# A helical minibinder at the ZK1098.1 FF domain

The starting design was a 91-residue minibinder that laid its first helix across the FF domain of ZK1098.1, a WW domain-containing protein from Caenorhabditis elegans.

Target sequence: RDKEKKEEDRKRDIAAFSHVLQSMEQITYKTTWAQAQRILYENPQFAERKDLHFMDKEDALTVFEDHIKQ

Starting binder: SRLEYELADERLKVERAEVEMDSARDDIVQLRKEIAQGGGGDTPEEREESIKEKKKQIKEKTAKIKKLKKVLPPLQAAAAAAEAAVAAANQ

This is the structural model for those sequences.
């Protein structure tokens, strides 16, 4: 039960972060992860989402990588 | 361009290594806190086994950090070379 809850939270965070990235025209294949993080913290849609700030760091980078490589 | 795509890919490799090290360091801090609190479980035997497992995980994550520290400089050099290639192509 706890594993299923954590995995559901993980999948929800991944989907939500992906949607935020898709809304950001500033992020291109040339954008580094460091640059993306600065842009994200300035974006109200991300800055106000504390749940996404505590998302697994490796998951966040993977979502970013997948977004850049579309 | 192909060179810019390759530069982006090399930069991601560097950033992945850095994120993995940072994550491992955070995990070690948390594992040490859990050991100090006596581990998990309902019986002394369960708590002792929990502590043994956490100590094993610390050793594994420490080794991961050491490996990543050795891999990082070549990755940084590859990214720097890719940057130079893009710069030369743009002249």
């Amino acid at each position: 039960r706890d594993k299923e809850k954590k995995e559901e939270d993980r999948k929800r965070d991944i989907a939500a972060f992906s949607h935020v990235l898709q809304s950001m025209e500033q992020i291109t294949y040339k954008t580094t992860w460091a640059q993306a993080q600065r842009i994200l913290y300035e974006n109200p849609q991300f800055a106000e989402r504390k749940d996404l700030h505590f998302m697994d760091k490796e998951d966040a980078l993977t979502v970013f990588e997948d977004h850049i490589k579309q | 361009s192909r060179l810019e795509y390759e530069l982006a890919d090399e930069r991601l490799k560097v950033e992945r290594a850095e994120v993995e090290m940072d994550s491992a360091r955070d995990d070690i801090v948390q594992l040490r806190k859990e050991i100090a609190q006596g581990g998990g479980g309902d019986t002394p035997e369960e708590r002792e086994e929990s502590i043994k497992e956490k100590k094993k995980q610390i050793k594994e994550k420490t080794a991961k950090i050491k490996k990543l520290k050795k891999v990082l400089p070549p990755l940084q050099a590859a990214a720097a070379a890719a940057e130079a290639a893009v710069a030369a192509a743009n002249q």

Near the beginning of that helix, binder Glu4 met the target loop bearing Tyr29 and Lys30, and binder Asp9 paired with target Lys69. In the middle, binder Leu12 rested against target Phe64 and Glu65, while binder Glu15 reached target Thr32, Trp33 and Ala34. Binder Arg16 and Val19 both leaned on target Leu61. Farther along, binder Glu20 lay close to the similarly charged target Glu58, and binder Asp22 and Asp26 formed salt bridges with target Lys57.

All structures and binding effects described here were computed, and none was measured in an experiment. Each step made one or more replacements in the parent, meaning the best binder up to that point.

## 1. Glu4Val + Ala8Phe

Glu4Val + Ala8Phe was predicted to leave binding about the same. Binder Glu4 had made a hydrogen bond to target Tyr29 and a salt bridge to target Lys30, whereas valine only grazed them. The phenylalanine, replacing an alanine that scarcely reached target Tyr29, settled against Lys30. Added nonpolar contact may have offset the lost polar bonds. The starting design remained the parent.

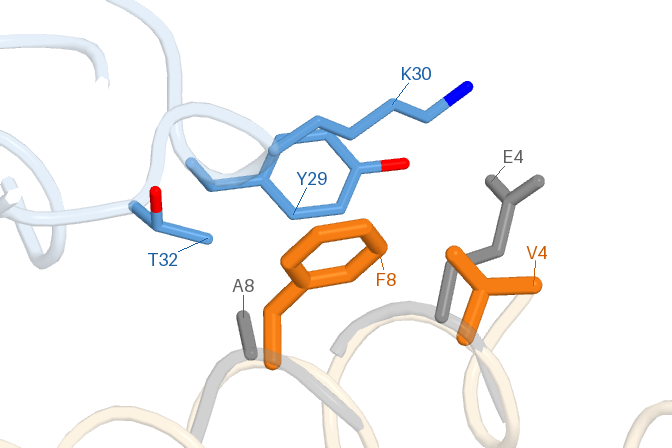
Glu4Val + Ala8Phe near target Tyr29, Lys30 and Thr32, with old side chains in gray, new ones in orange and target residues in blue. Only one of the repeated predictions is pictured each time, with dashes for its possible hydrogen bonds; the text counts only contacts that most of the models share.

## 2. Glu4Asp

Glu4Asp was expected to enhance affinity slightly. The shorter acid gave up the hydrogen bond to target Tyr29, but lay against both Tyr29 and Lys30 and kept the salt bridge, suggesting a snugger fit to this loop. Elsewhere, binder Ser23 gained a hydrogen bond to target Glu58, and binder Asp9 parted from target Lys69. This design became the parent.

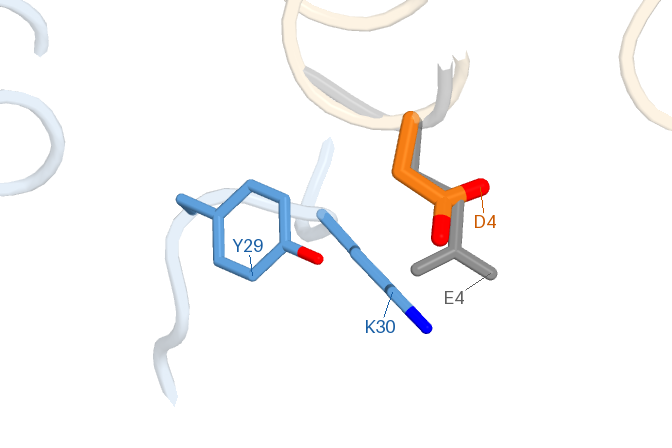
Glu4Asp beside target Tyr29 and Lys30.

## 3. Glu20Arg

Glu20Arg was predicted to diminish binding and was dropped. The local chemistry looked attractive, since a like-charge pairing with target Glu58 became a salt bridge. However, binder Ala8 lost touch with target Tyr29, binder Glu15 lost its contacts with target Thr32 and Ala34, and binder Asp9 approached the acidic target Glu65. Accommodating the long arginine may have shifted the helix.

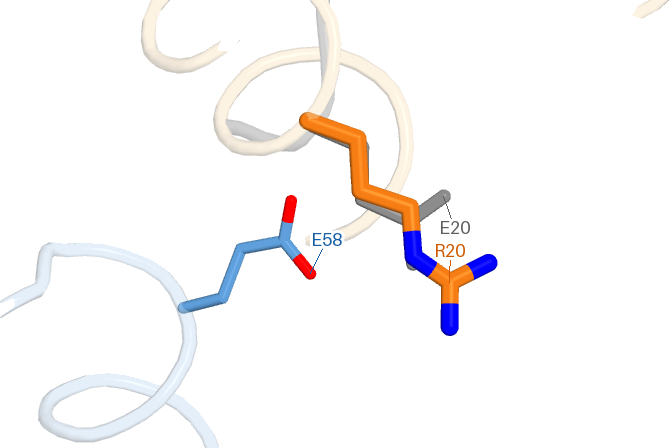
Glu20Arg beside target Glu58.

## 4. Asp4Glu + Glu48Lys

Asp4Glu + Glu48Lys was expected to hurt, though with some doubt, and the parent stood. Restoring glutamate recovered the hydrogen bond to target Tyr29 and the bridge from binder Asp9 to target Lys69, while binder Ser23 left target Glu58. Position 48, in the binder's second helix, made no lasting target contact with either side chain. The result was consistent with undoing step 2, although the lysine could also have contributed.

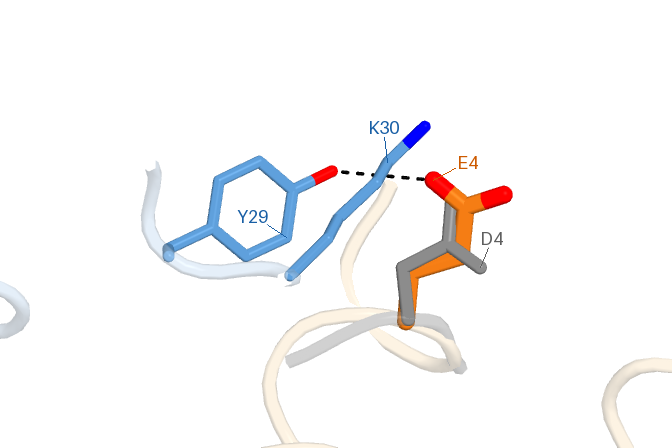
Asp4Glu beside target Tyr29 and Lys30.

## 5. Glu20Arg + Lys64Asn

Together, Glu20Arg + Lys64Asn were expected to reduce affinity. Arginine again paired with target Glu58, as did binder Arg16, but asparagine removed the bridge that binder Lys64 had sent to that acid from the second helix. The losses at binder Ala8 and Glu15 seen in step 3 recurred. Removing a potentially competing positive charge thus failed to rescue the arginine, and neither replacement was kept.

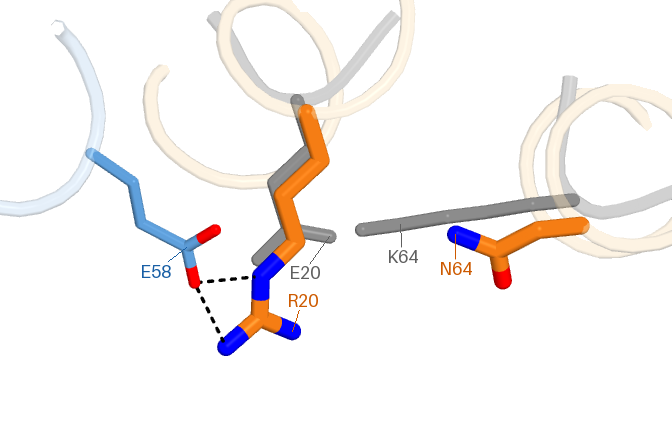
Glu20Arg + Lys64Asn around target Glu58.

## 6. Arg11Gln + Glu20Met

Arg11Gln + Glu20Met left predicted affinity essentially unchanged, so the parent stayed. Glutamine, like the arginine before it, only brushed target Thr32. Methionine maintained contact with target Glu58 without the negative charge. Any relief may have been cancelled by contacts lost between binder Ala8, Glu15 and Ser23 and target Tyr29, Thr32 and Glu58, respectively.

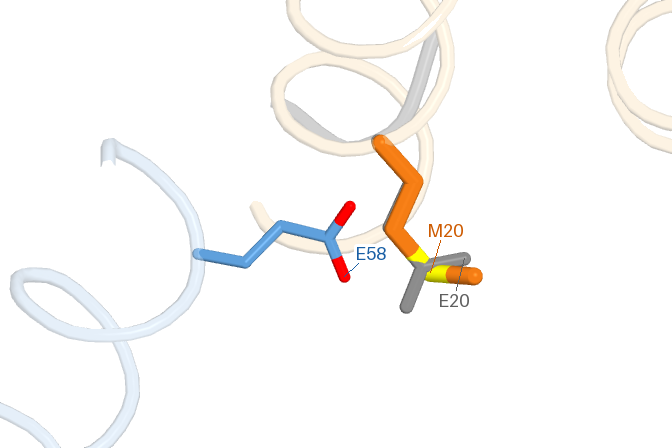
Glu20Met next to target Glu58.

## 7. Ser23Lys

Ser23Lys was predicted to diminish binding and was set aside. Serine had hydrogen-bonded to target Glu58; lysine ran past that residue to form a salt bridge with target Asp56. At the other end of the helix, binder Asp4 released target Lys30 and binder Ala8 left target Tyr29. As with arginine at position 20, a new ion pair apparently came at the expense of distant contacts.

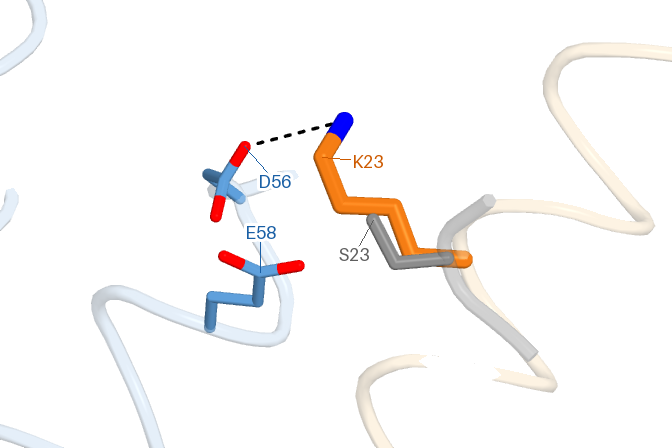
Ser23Lys with target Asp56 and Glu58.

## 8. Asp22Glu

Asp22Glu was expected neither to help nor to hurt. The longer acid preserved the salt bridge to target Lys57 and also rested against it, suggesting that this site tolerated either length. Binder Asp9 regained target Lys69, while binder Ser23 lost its hydrogen bond to target Glu58. The parent kept its aspartate.

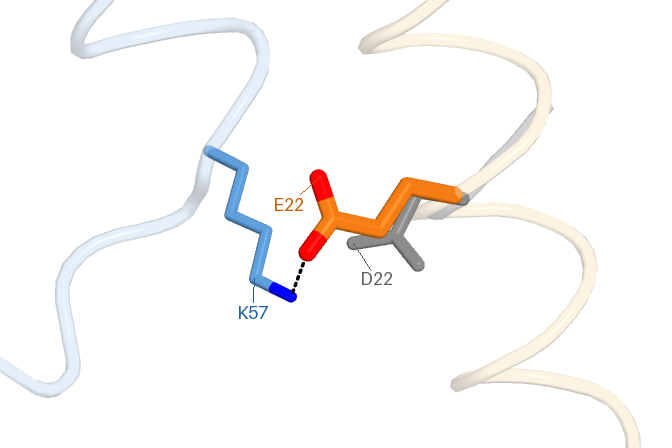
Asp22Glu beside target Lys57.

## 9. Asp4Glu + Arg11Gln

Asp4Glu + Arg11Gln was expected to reduce affinity and was discarded. Glutamate again hydrogen-bonded to target Tyr29, and position 11 stayed at the fringe of target Thr32. Among the losses elsewhere, binder Leu12 separated from target Ile68 and binder Ala8 from target Tyr29. Poorer nonpolar contact was a plausible cause, though this pair did not separate the effects of its replacements.

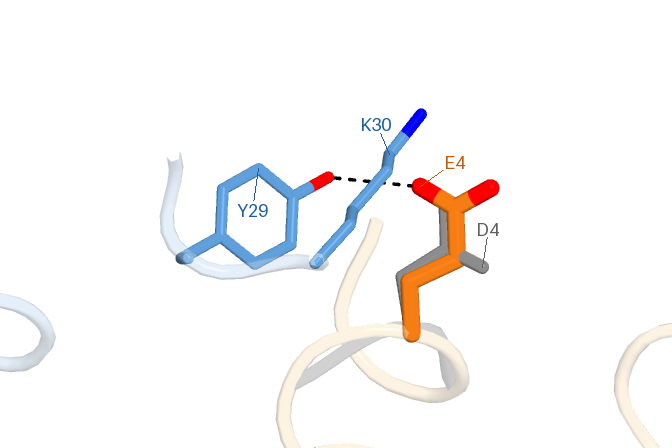
Asp4Glu near target Tyr29 and Lys30.

## 10. Glu15Ile

Glu15Ile was predicted to diminish binding greatly and was rejected. The glutamate had lain against target Thr32 and Trp33 and hydrogen-bonded to the backbone of Trp33 and Ala34. With isoleucine, the binder could not be placed reliably, so no new contacts could explain the result. One possibility was that a rigid, branched side chain fitted badly so near the target backbone.

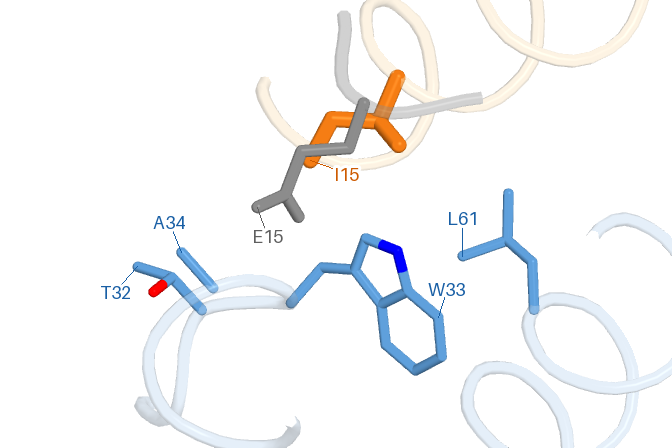
Glu15Ile with target Thr32, Trp33, Ala34 and Leu61.

## 11. Tyr5Phe

Tyr5Phe was expected to hurt, and the tyrosine stayed. Both rings leaned on target Tyr29, so the direct contact did not explain why removing a hydroxyl mattered. Binder Ala8 did lose target Tyr29, and binder Ser23 lost target Glu58, perhaps reflecting a change in how the helix sat.

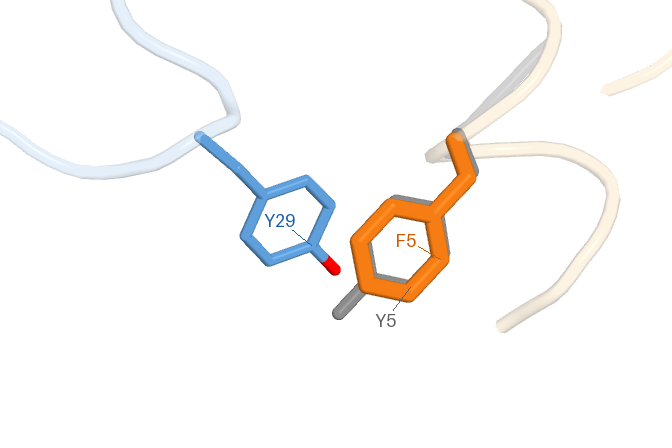
Tyr5Phe beside target Tyr29.

## 12. Asp26Gln

With Asp26Gln, binding was predicted to diminish. The aspartate had formed a salt bridge with target Lys57, while neutral glutamine found no stable partner. The distant bridge from binder Asp4 to target Lys30 also disappeared, along with contacts from binder Ala8 and Glu15. Asp26 may therefore have anchored one end of the binding helix, and it was retained.

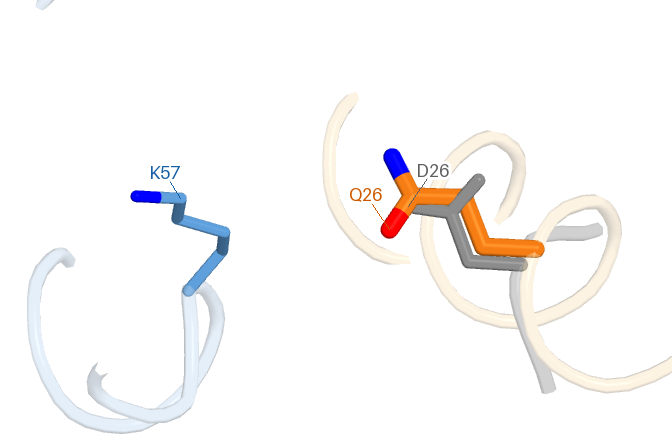
Asp26Gln near target Lys57.

## 13. Ala8Ser + Glu15Ala

Ala8Ser + Glu15Ala was expected to enhance affinity, and both replacements entered the parent. Serine turned a nonpolar contact with target Tyr29 into a hydrogen bond to its backbone. Alanine surrendered the glutamate's backbone hydrogen bonds but nestled against target Trp33 and Leu61. Binder Arg11 also settled onto target Thr32, while binder Ser23 left target Glu58.

Neither replacement was tried alone, so the credit could not be divided. Still, the glutamate's hydrogen bonds were evidently dispensable here, which suggested that isoleucine's trouble in step 10 lay in its size or shape.

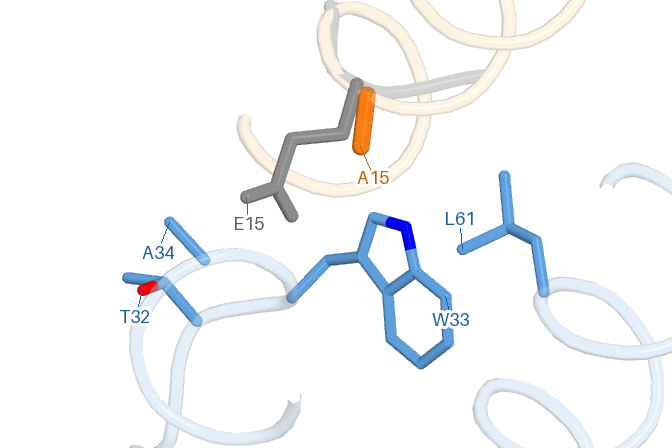
Glu15Ala with target Thr32, Trp33, Ala34 and Leu61.

## 14. Ala78Pro

Ala78Pro was expected to reduce affinity and was not kept. Neither residue at this second-helix position made sustained contact with the target. Proline lacks the backbone amide hydrogen that a helix uses for bonding, so it may have distorted the scaffold behind the interface. Consistent with an indirect effect, binder Asp22 lost its bridge to target Lys57.

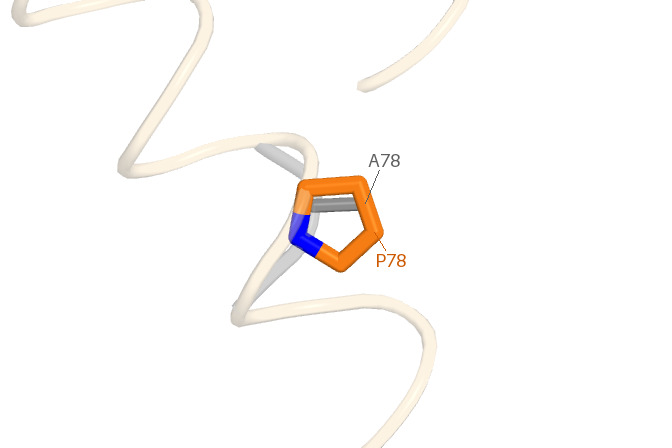
Ala78Pro, with no target residue near enough to be drawn.

## 15. Asp4Tyr + Arg16His

Asp4Tyr + Arg16His was predicted to diminish binding, leaving the parent in place. Tyrosine touched target Tyr29 and Lys30, as aspartate had in this parent. Binder Arg16 had hydrogen-bonded to target Thr62 and the Glu58 backbone and formed a salt bridge with Glu65. The shorter, mostly neutral histidine kept the contact with target Leu61 but otherwise offered only a hydrogen bond to Glu65. That thinner network was a plausible cause, though the tyrosine could not be cleared.

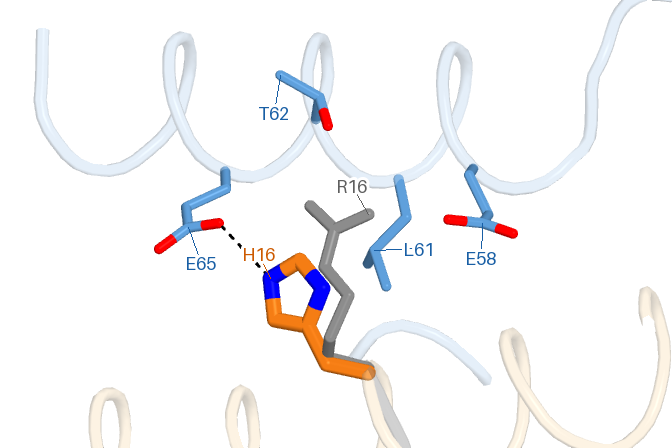
Arg16His among target Glu58, Leu61, Thr62 and Glu65.

## 16. Arg11Tyr

Arg11Tyr made little difference to predicted binding and was not adopted. The ring took over the arginine's place against target Thr32, and binder Ser23 recovered its hydrogen bond to target Glu58. Position 11 apparently did not need a positive charge.

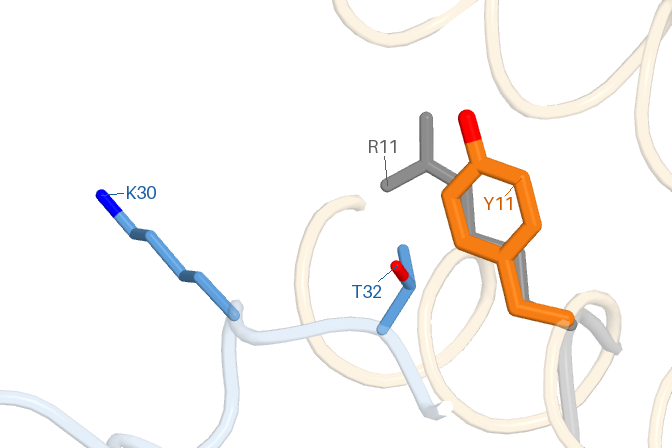
Arg11Tyr near target Lys30 and Thr32.

## 17. Tyr5Met + Arg11Asp

For Tyr5Met + Arg11Asp, expected affinity held roughly level. Methionine preserved the contact with target Tyr29, while aspartate stayed against target Thr32 and added a hydrogen bond to the Trp33 backbone. Binder Ser1 and Ser23 gained contacts too, but binder Ser8 lost its hydrogen bond, and binder Asp22 and Asp26 lost their bridges to target Lys57. Gains and losses seemed to balance, and the parent was unchanged.

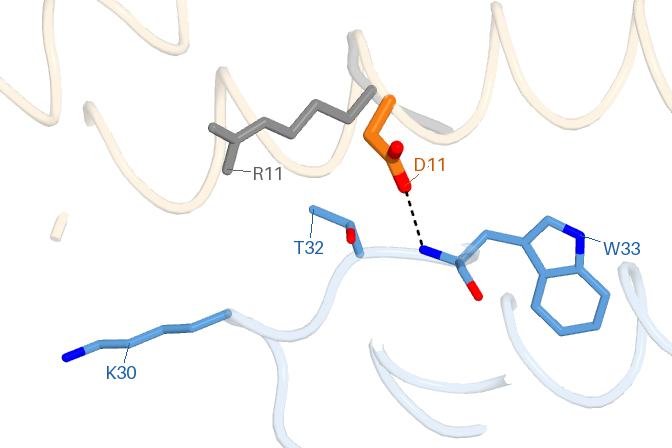
Arg11Asp with target Lys30, Thr32 and Trp33.

## 18. Arg11His + Glu20Ser

Arg11His + Glu20Ser was predicted to boost binding, and both replacements were kept. Histidine maintained the contact with target Thr32. Serine exchanged the like-charge pairing with target Glu58 for a hydrogen bond, without the bulk of arginine or methionine. The backbone of binder Ser1 also bonded to target Tyr29, and binder Ser23 came against Glu58. The serine offered the clearer chemical explanation, but its effect was not isolated.

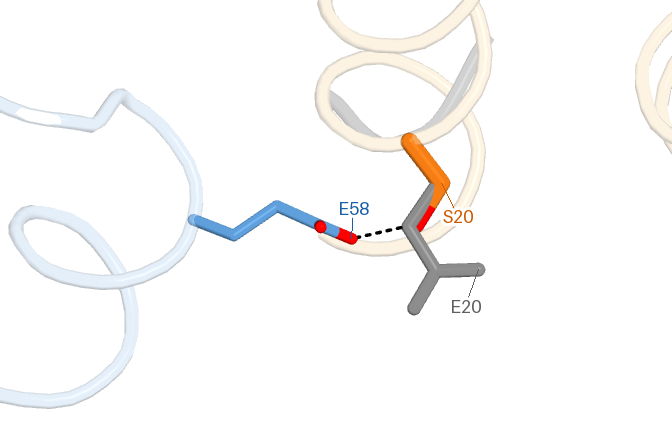
Glu20Ser beside target Glu58.

## The resulting design

The best design came from step 18 and carried Glu4Asp + Ala8Ser + Arg11His + Glu15Ala + Glu20Ser. Together, these replacements were expected to enhance affinity greatly over the start.

Final binder: SRLDYELSDEHLKVARAEVSMDSARDDIVQLRKEIAQGGGGDTPEEREESIKEKKKQIKEKTAKIKKLKKVLPPLQAAAAAAEAAVAAANQ

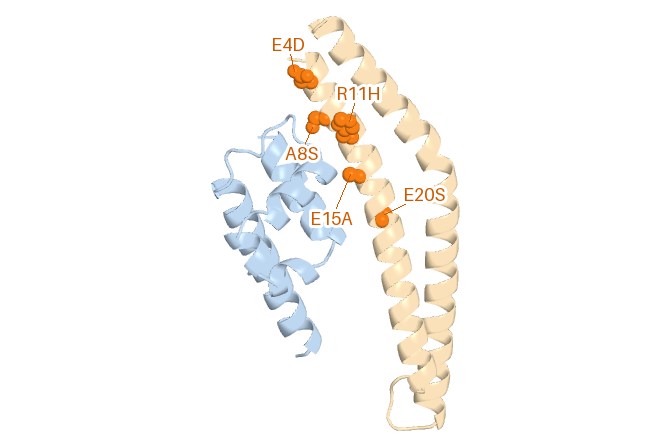
The whole final complex, with the target in pale blue, the binder in pale orange and side chains that differ from the start as orange spheres.

## What this target wants from a binder

The predictions favored a helix with a compact nonpolar center: binder Leu12 against target Phe64 and Ile68, a small alanine at position 15 against target Trp33 and Leu61, and binder Val19 also on Leu61. Positions 12 and 19 were never varied, so their roles rested on contacts alone. Beside them, binder Arg16 supplied the reach and charge to engage target Glu58, Thr62 and Glu65.

At the target's Tyr29 and Lys30 loop, the favored binder had a short acid at position 4, tyrosine at 5 and serine at 8. Toward the other end, it had serines at 20 and 23 facing target Glu58, and acids at 22 and 26 for target Lys57. Position 11 appeared to accept varied side chains.

The predictions disfavored isoleucine at binder position 15, phenylalanine at 5, neutral glutamine at 26 and proline within the supporting helix. They also disfavored the long positive side chains tried at 20 and 23, whose new salt bridges came with lost contacts elsewhere along the helix.